# A nanobody against bacterial phosphoribosylpyrophosphate synthetase

An asparagine in a surface loop of the target, a bacterial phosphoribosylpyrophosphate synthetase, lay where the framework and CDR3 of a nanobody converged. This worked around it as a series of edits reshaped the nanobody. All structures and effects described here came from computation, and none was measured in an experiment.

Target sequence: MGKYTSLSEAINDLTKKGYTYNFNMKEEFIECAEQNCQLQPDEFNIDEKHRFQEMSDVDNESVLYAISSKDGKIKGLLVNAYGIYADYASFKLVQKLNRPER

Starting nanobody: QVQLVQSGGGLVQAGGSLRLSCAASVRLSSIIVMGWYRQAPGKQRELVADILDDGVTNYADSGKGRFTISRDNAKNTVYLQMNRLKPEDTAVYYCHAMIAGSRDPNAWGQGTQVTVSS

The two are predicted to dock like this:
Amino acid sequence: MGKYTSLSEAINDLTKKGYTYNFNMKEEFIECAEQNCQLQPDEFNIDEKHRFQEMSDVDNESVLYAISSKDGKIKGLLVNAYGIYADYASFKLVQKLNRPER
Amino acid sequence: QVQLVQSGGGLVQAGGSLRLSCAASVRLSSIIVMGWYRQAPGKQRELVADILDDGVTNYADSGKGRFTISRDNAKNTVYLQMNRLKPEDTAVYYCHAMIAGSRDPNAWGQGTQVTVSS
Repeated sequence: MGKYTSLSEAINDLTKKGYTYNFNMKEEFIECAEQNCQLQPDEFNIDEKHRFQEMSDVDNESVLYAISSKDGKIKGLLVNAYGIYADYASFKLVQKLNRPER
Repeated sequence: QVQLVQSGGGLVQAGGSLRLSCAASVRLSSIIVMGWYRQAPGKQRELVADILDDGVTNYADSGKGRFTISRDNAKNTVYLQMNRLKPEDTAVYYCHAMIAGSRDPNAWGQGTQVTVSS
């Protein structure tokens, strides 16, 4: 979890590892404009999850997800700056993203 | 909502040069990474180059050594200088930006056609 010292470092490394798609979080799925794709919670895996604390604000974390589709065709990044419980996301999507890392 | 306005592009002979521009509606300091993707007909969109907020740049192998990404913070603009262009560089080029702390962190430009004739 402390592999990267900054969000920019993590984005750079993960992009080099092939996570070149860019996801937005919607109510019940994540989507990427690059391929007009939508992935339901059961259609993707979270390959890596990294937390970043910008400056000294402990309540304002950024979380970076490296995500792959289960069919293996799409690898991309999702950035969430103010927690995964965005007021517009469904319970199922939030539960997927909040899974403990073990 | 962040707006990305692209300019540049067009038709050029092989061996020629083009400079693409992408102006952002927010200060570049608010953008974690900004860059260019391209999509040729029948192909998947691919990353061409990006520049991060700390100044680190990355280039896809297809343009390495020929393309240079840079930014001008005073103009809120990122540039892609493309030299020694080849017909296989023909594609629609899209500007992309990722804004941390946004509900919709990814913004895209409208697309700019680049056509390289042999």

Residues are numbered sequentially along each chain, without an antibody numbering scheme. The asparagine, target N22, formed a hydrogen bond with binder Y37 and lay against binder H96 and N106. Elsewhere, CDR1 and CDR2 met a target helix bearing L7, S8, I11 and N12, while CDR3 reached target V79 on a strand. Each candidate was made from, and compared with, the best design so far, called the template.

## CDR2 and CDR3 around the site

Introducing D53K into the binder left its predicted affinity for the target essentially unchanged. The CDR2 aspartate had formed a hydrogen bond with target S8, whereas lysine only grazed that serine. Neither the bond nor the negative charge appeared essential, and the starting design remained the template.

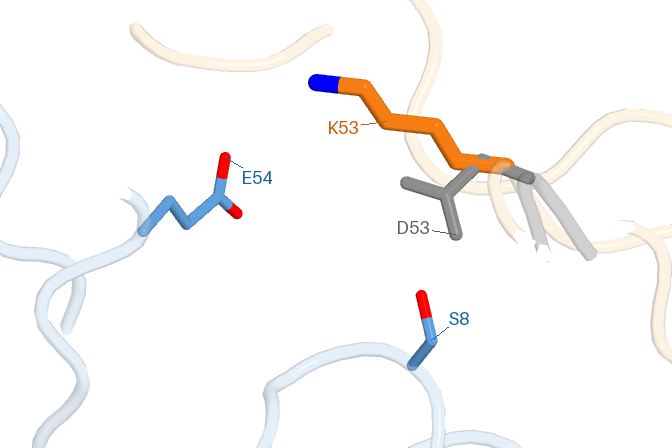
Binder edit D53K near target S8 and E54, with the old side chain in gray, the new one in orange and target residues in blue. Throughout, dashed lines are the polar contacts of just the one model drawn; the text follows the consensus of the predictions, so the two can differ.

With G101R and D104Y together in CDR3, affinity was expected to increase. Glycine 101 had scarcely reached target A81, but arginine lay against target N60 and hydrogen-bonded to it. Tyrosine 104 gave up the aspartate's salt bridge to target K26 for faint contact with target N24, M25 and K26. Neither edit could be credited separately, and both entered the template.

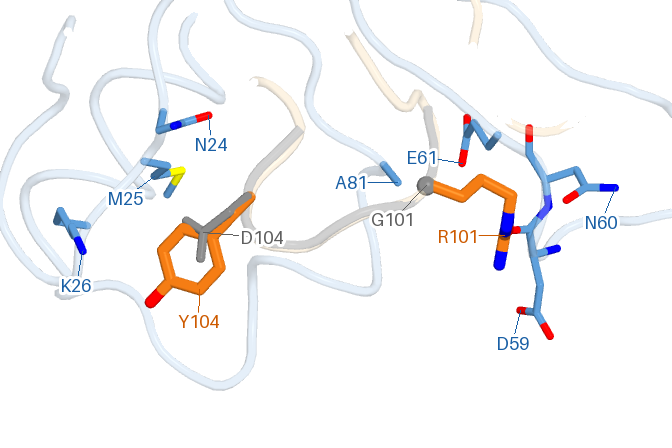
Binder edits G101R and D104Y with target N24, M25, K26, N60 and A81.

The D53W variant was predicted to be a worse binder than the template. Tryptophan preserved the hydrogen bond to target S8 and reached target M55, and binder D54 also bonded to S8. However, binder I32 lost its packing on target S8, as did binder M98 on target I11. Since flexible lysine had been tolerated, the rigid bulk of the indole may have unsettled the fit against the helix.

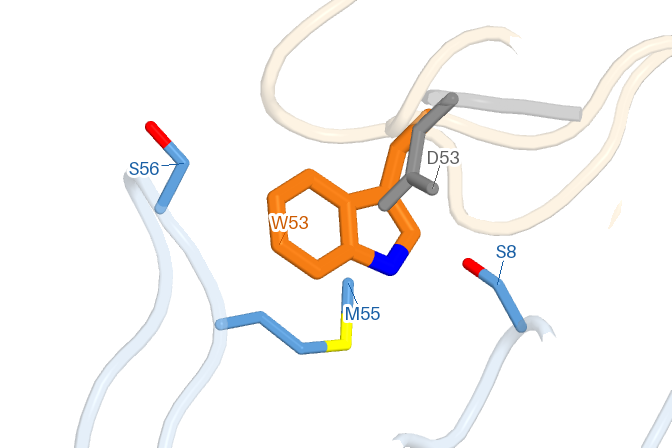
Binder edit D53W with target S8, M55 and S56.

Introducing H96Y and Y104K into CDR3 sharply decreased the predicted affinity. Histidine 96 had rested on target N22, and tyrosine 104 had skimmed target N24 through K26. The variant could not be placed reliably, so its contacts were unknown. A larger ring might have crowded N22, or lysine might have been repelled by K26, but the pair did not separate these possibilities.

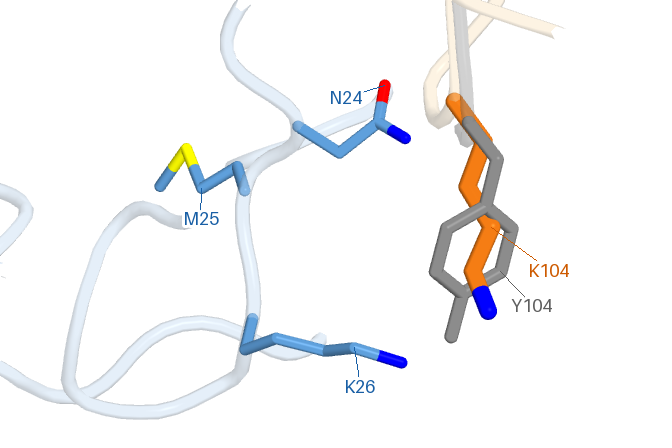
Binder edit Y104K near target N24, M25 and K26, with the variant superimposed on the template's pose.

With D50N in CDR2, affinity was expected to rise. The aspartate had made no consistent contact with the target. Asparagine brushed target T15, and binder framework residue L47 now settled against target T20. An amide is nearly the same size as a carboxylate but uncharged, so it may have been less costly to shield from water as the surfaces met. D50N was carried forward.

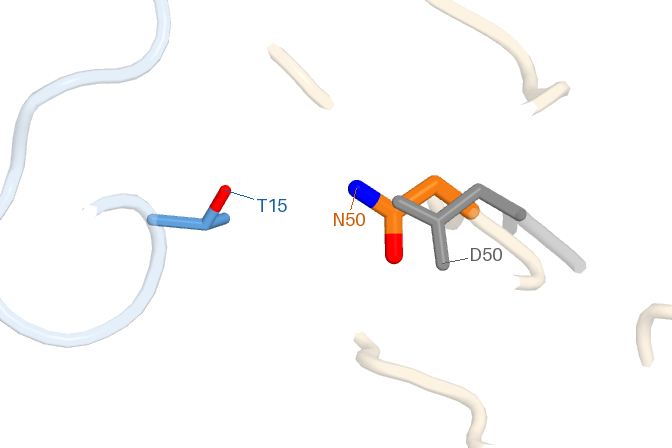
Binder edit D50N beside target T15.

## CDR3 and the neighboring target surface

The R101Y variant was predicted to bind about as well as the template. Tyrosine lost the arginine's hydrogen bond to target N60 but spread across target N60, E61 and S62. The broader contact brought no clear advantage, and arginine stayed.

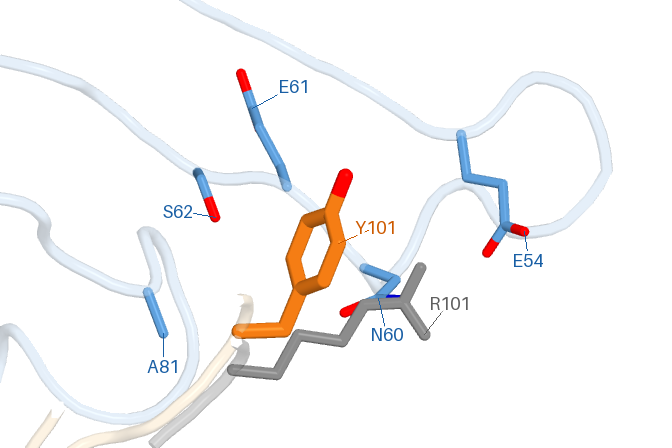
Binder edit R101Y with target N60, E61 and S62.

Introducing R101G, a return to the starting residue, also left the predicted affinity about the same. Glycine abandoned both the packing and the hydrogen bond at target N60 and made no lasting contact of its own. Those interactions therefore seemed to contribute little in this template, which nevertheless kept arginine.

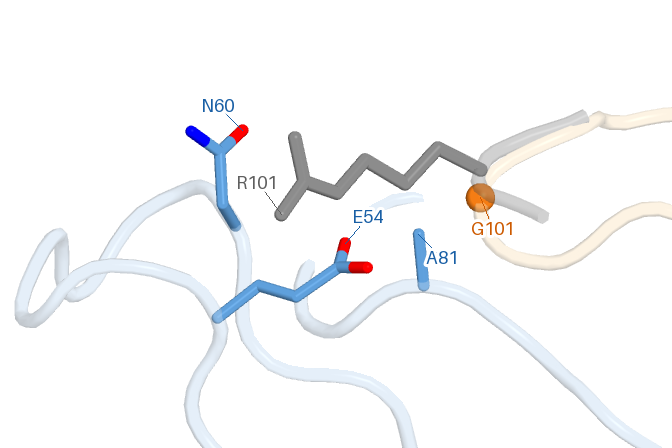
Binder edit R101G with target E54, N60 and A81.

With M98R, affinity was expected to fall steeply. This CDR3 methionine had spanned target I11 on the helix and V79 on the strand, whereas arginine retained only V79. Methionine is flexible and nonpolar, well suited to filling a space between aliphatic side chains. Arginine probably failed to fill that space while bringing a charge to a surface unable to solvate it.

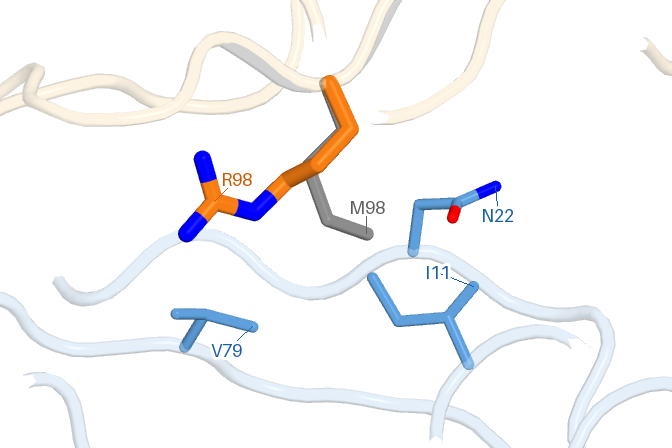
Binder edit M98R with target I11, N22 and V79.

The S102L variant was predicted to be a better binder than the template. Serine had made only glancing contact with target I84, leucine made no steady contact at all, and binder R101 ceased to pack against target N60. The contacts did not explain the gain, although a change in the preferred shape of CDR3 was possible. S102L joined the template.

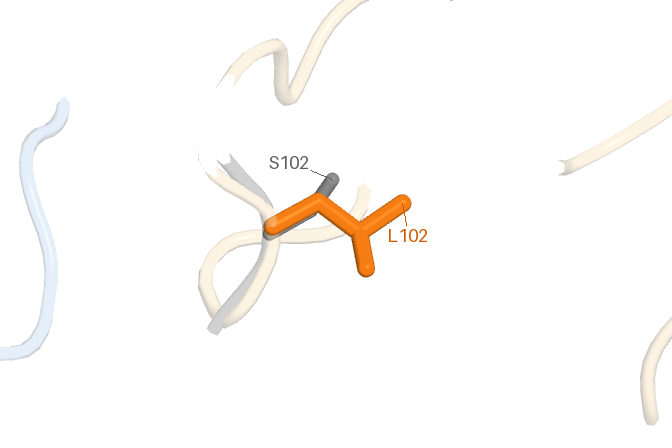
Binder edit S102L, with no target residue close enough to be drawn.

## CDR2 on the target helix

Introducing L52S left the computed affinity essentially unchanged. Leucine had covered target S8, I11 and N12. The smaller serine instead hydrogen-bonded to N12, and binder V56 came to rest on that same asparagine. These new contacts may have offset the lost nonpolar surface. The template retained leucine.

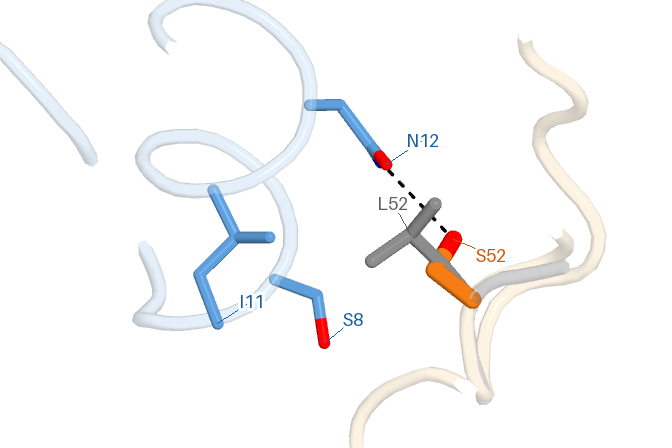
Binder edit L52S with target S8, I11 and N12.

With L52K, affinity was expected to decrease. Lysine covered the same helix residues as leucine and added a hydrogen bond to target N12, while binder V33 and V56 gained packing on target I11 and N12, respectively. The richer contacts thus did not explain the result. Because both leucine and neutral serine were acceptable, a partly buried charge near I11 was a plausible cost.

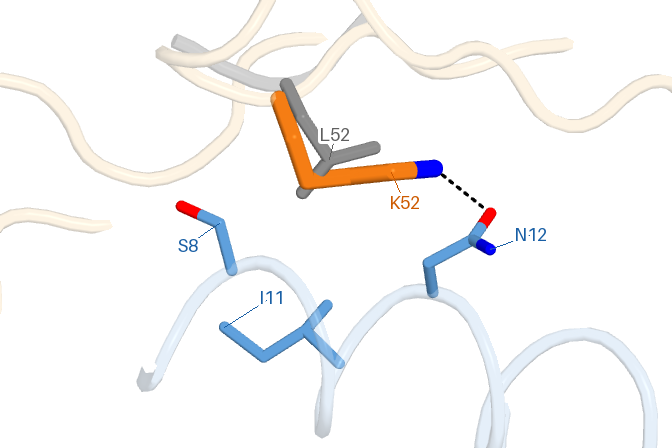
Binder edit L52K with target S8, I11 and N12.

## CDR3 between the target loop and strand

The Y104D variant was predicted to be about as good a binder as the template. Tyrosine, which by now lay against target N24 and K26, gave way to the original aspartate and its salt bridge with K26. Aromatic packing and charge pairing appeared interchangeable here. Since reverting either 101 or 104 alone had made little difference, their earlier joint gain could not be assigned to either edit.

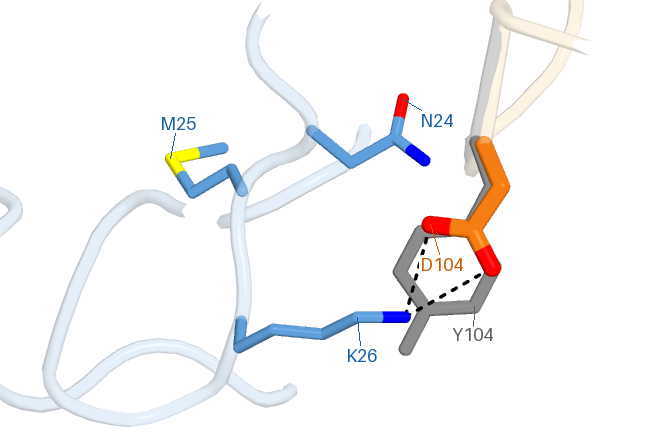
Binder edit Y104D with target N24, M25 and K26.

Introducing Y104S likewise had little effect on predicted affinity. Serine only skimmed target N24, providing neither the tyrosine's packing nor a salt bridge to target K26. Position 104 apparently needed neither interaction, and tyrosine remained in the template.

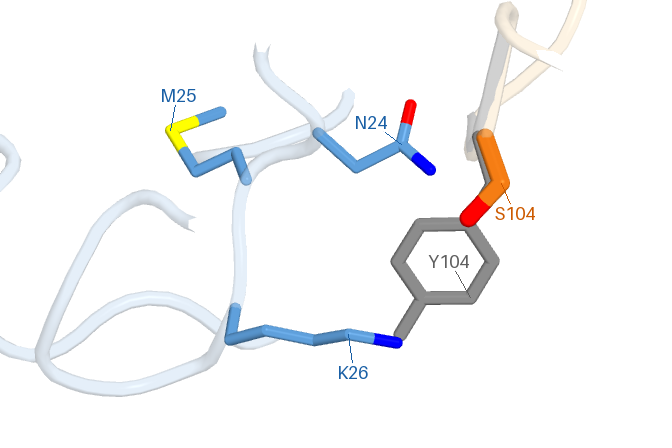
Binder edit Y104S with target N24, M25 and K26.

With D54Q in CDR2 and P105E in CDR3, affinity was expected to drop. Position 54 stayed marginal, with glutamine grazing target S6 as well as the S8 that aspartate had approached. Proline 105 had packed against target V79, but glutamate merely brushed target N24. Binder Y104 shifted from N24 to target L7, S62 and V79, and binder I32 lost target S8 and I11. The rearrangement suggested that replacing proline had disturbed CDR3, although D54Q could have contributed.

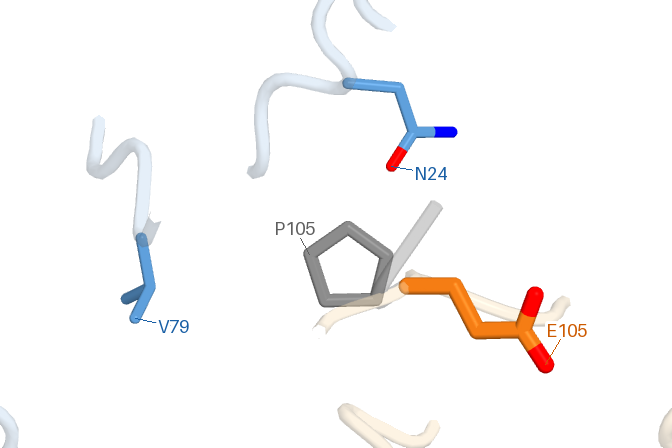
Binder edit P105E with target N24 and V79.

The A100L variant was predicted to match the template in affinity. Alanine had lain just within reach of target L7, V79 and A81, and leucine packed against L7 and V79. The nonpolar patch accommodated the larger side chain without clearly rewarding it, so alanine was kept.

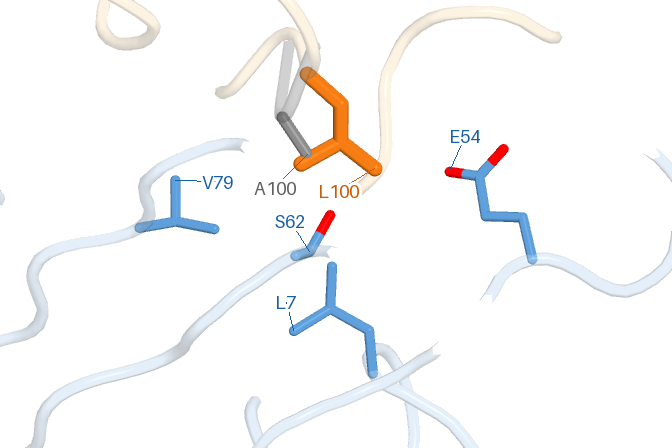
Binder edit A100L with target L7, E54, S62 and V79.

## The CDRs along the helix and strand

Introducing I32P in CDR1 and N50V in CDR2 greatly decreased the predicted affinity. Isoleucine had packed against target L7, S8 and I11, while asparagine had lightly touched target T15. No dependable model of the complex emerged. Proline might have distorted CDR1, or valine might have suited a polar position poorly, but the loss belonged to the pair.

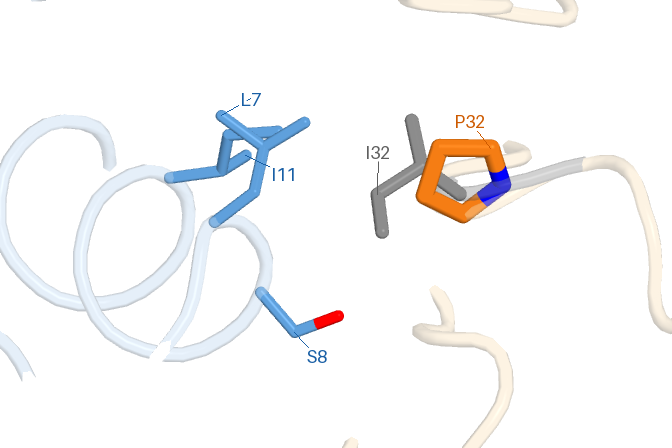
Binder edit I32P near target L7, S8 and I11, with the variant superimposed on the template's pose.

With I32H and M98V, affinity was expected to decline. Of the isoleucine's partners, histidine kept only target L7, and the shorter valine hardly reached target I11 and V79, which methionine had spanned. Binder V33 gained contact with I11, but binder L52 lost it. Farther away, binder Y37 lost its hydrogen bond to the backbone of target T20, and binder L47 no longer rested on T20. Together the edits seemed to loosen the nonpolar center and shift the framework.

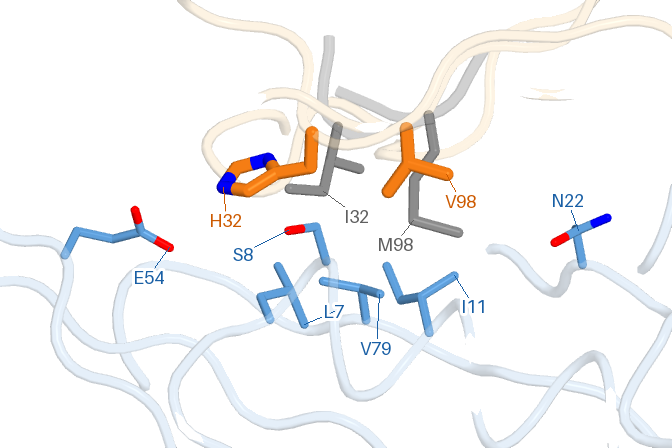
Binder edits I32H and M98V with target L7, S8, I11, N22 and V79.

The P105G variant was predicted to be a far worse binder than the template. Glycine lost the proline's packing on target V79 and only grazed target N24, while binder Y104 lost its packing on target K26. Proline both offers a nonpolar ring and restrains the backbone, and glycine does neither. This single edit supported a role for proline in holding CDR3 against the target, consistent with the earlier candidate containing P105E.

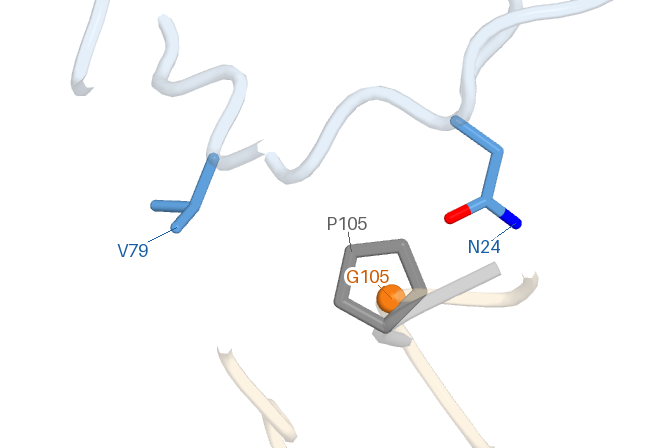
Binder edit P105G with target N24 and V79.

Introducing N58Y in CDR2 and R103M in CDR3 left the predicted affinity about the same. Tyrosine 58 kept the asparagine's contact with target T15 and reached target K16, but gave up the hydrogen bond to target N12. Methionine 103 lay against target Y88, as arginine had, and also met target I84. Binder Y104 gained a hydrogen bond to target Y88. The exchanges seemed to balance, and neither edit was adopted.

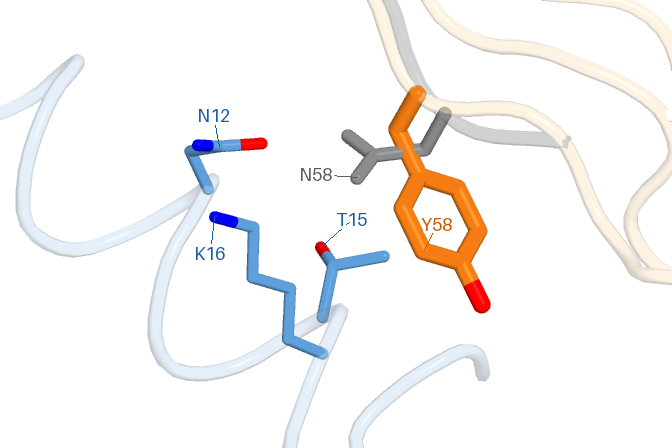
Binder edit N58Y with target N12, T15 and K16.

## The complete interface

The best design carried D50N, G101R, S102L and D104Y. Its interface was modelled with confidence, and it was predicted to bind far better than the starting nanobody.

Final nanobody: QVQLVQSGGGLVQAGGSLRLSCAASVRLSSIIVMGWYRQAPGKQRELVANILDDGVTNYADSGKGRFTISRDNAKNTVYLQMNRLKPEDTAVYYCHAMIARLRYPNAWGQGTQVTVSS

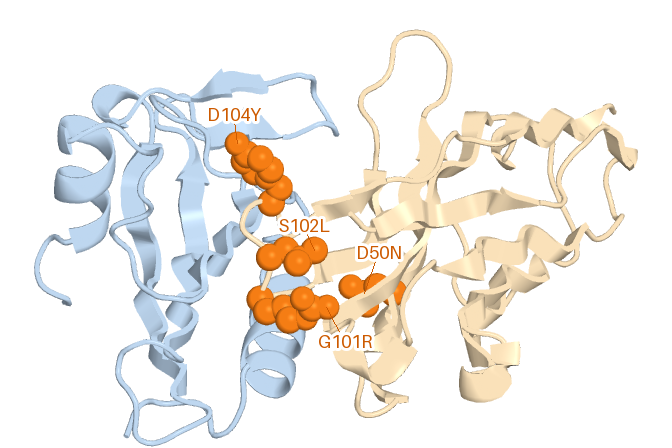
The final complex, with the target in pale blue, the binder in pale orange and side chains that differ from the start as orange spheres.

The predictions favored a nonpolar center fitted to target L7, I11 and V79. Binder M98 supplied a long, uncharged side chain between helix and strand, and P105 set a rigid ring against V79. Binder I32 supplied aliphatic packing on the helix, although it was only ever replaced alongside another edit.

Beside this center, binder Y37, H96 and N106 surrounded target N22. Y37 also hydrogen-bonded to the backbone of target T20, and N106 to target F23 and N24, while binder Q44, R45 and W108 met the target loop from A33 to Q35. None of these binder positions was tested alone, but the models favored their mix of polar and aromatic groups throughout the final interface.

Toward the helix, the predictions preferred neutral asparagine to aspartate at binder position 50 and accepted leucine or serine at 52. In CDR3 they preferred leucine to serine at 102, for no evident reason in the contacts, and allowed considerable freedom at 101 and 104. They argued against a positive charge at 52 or 98, tryptophan at 53 and loss of proline at 105. Extra contacts at the margins were seldom rewarded, whereas disturbing the packing around target I11 and V79 was repeatedly costly.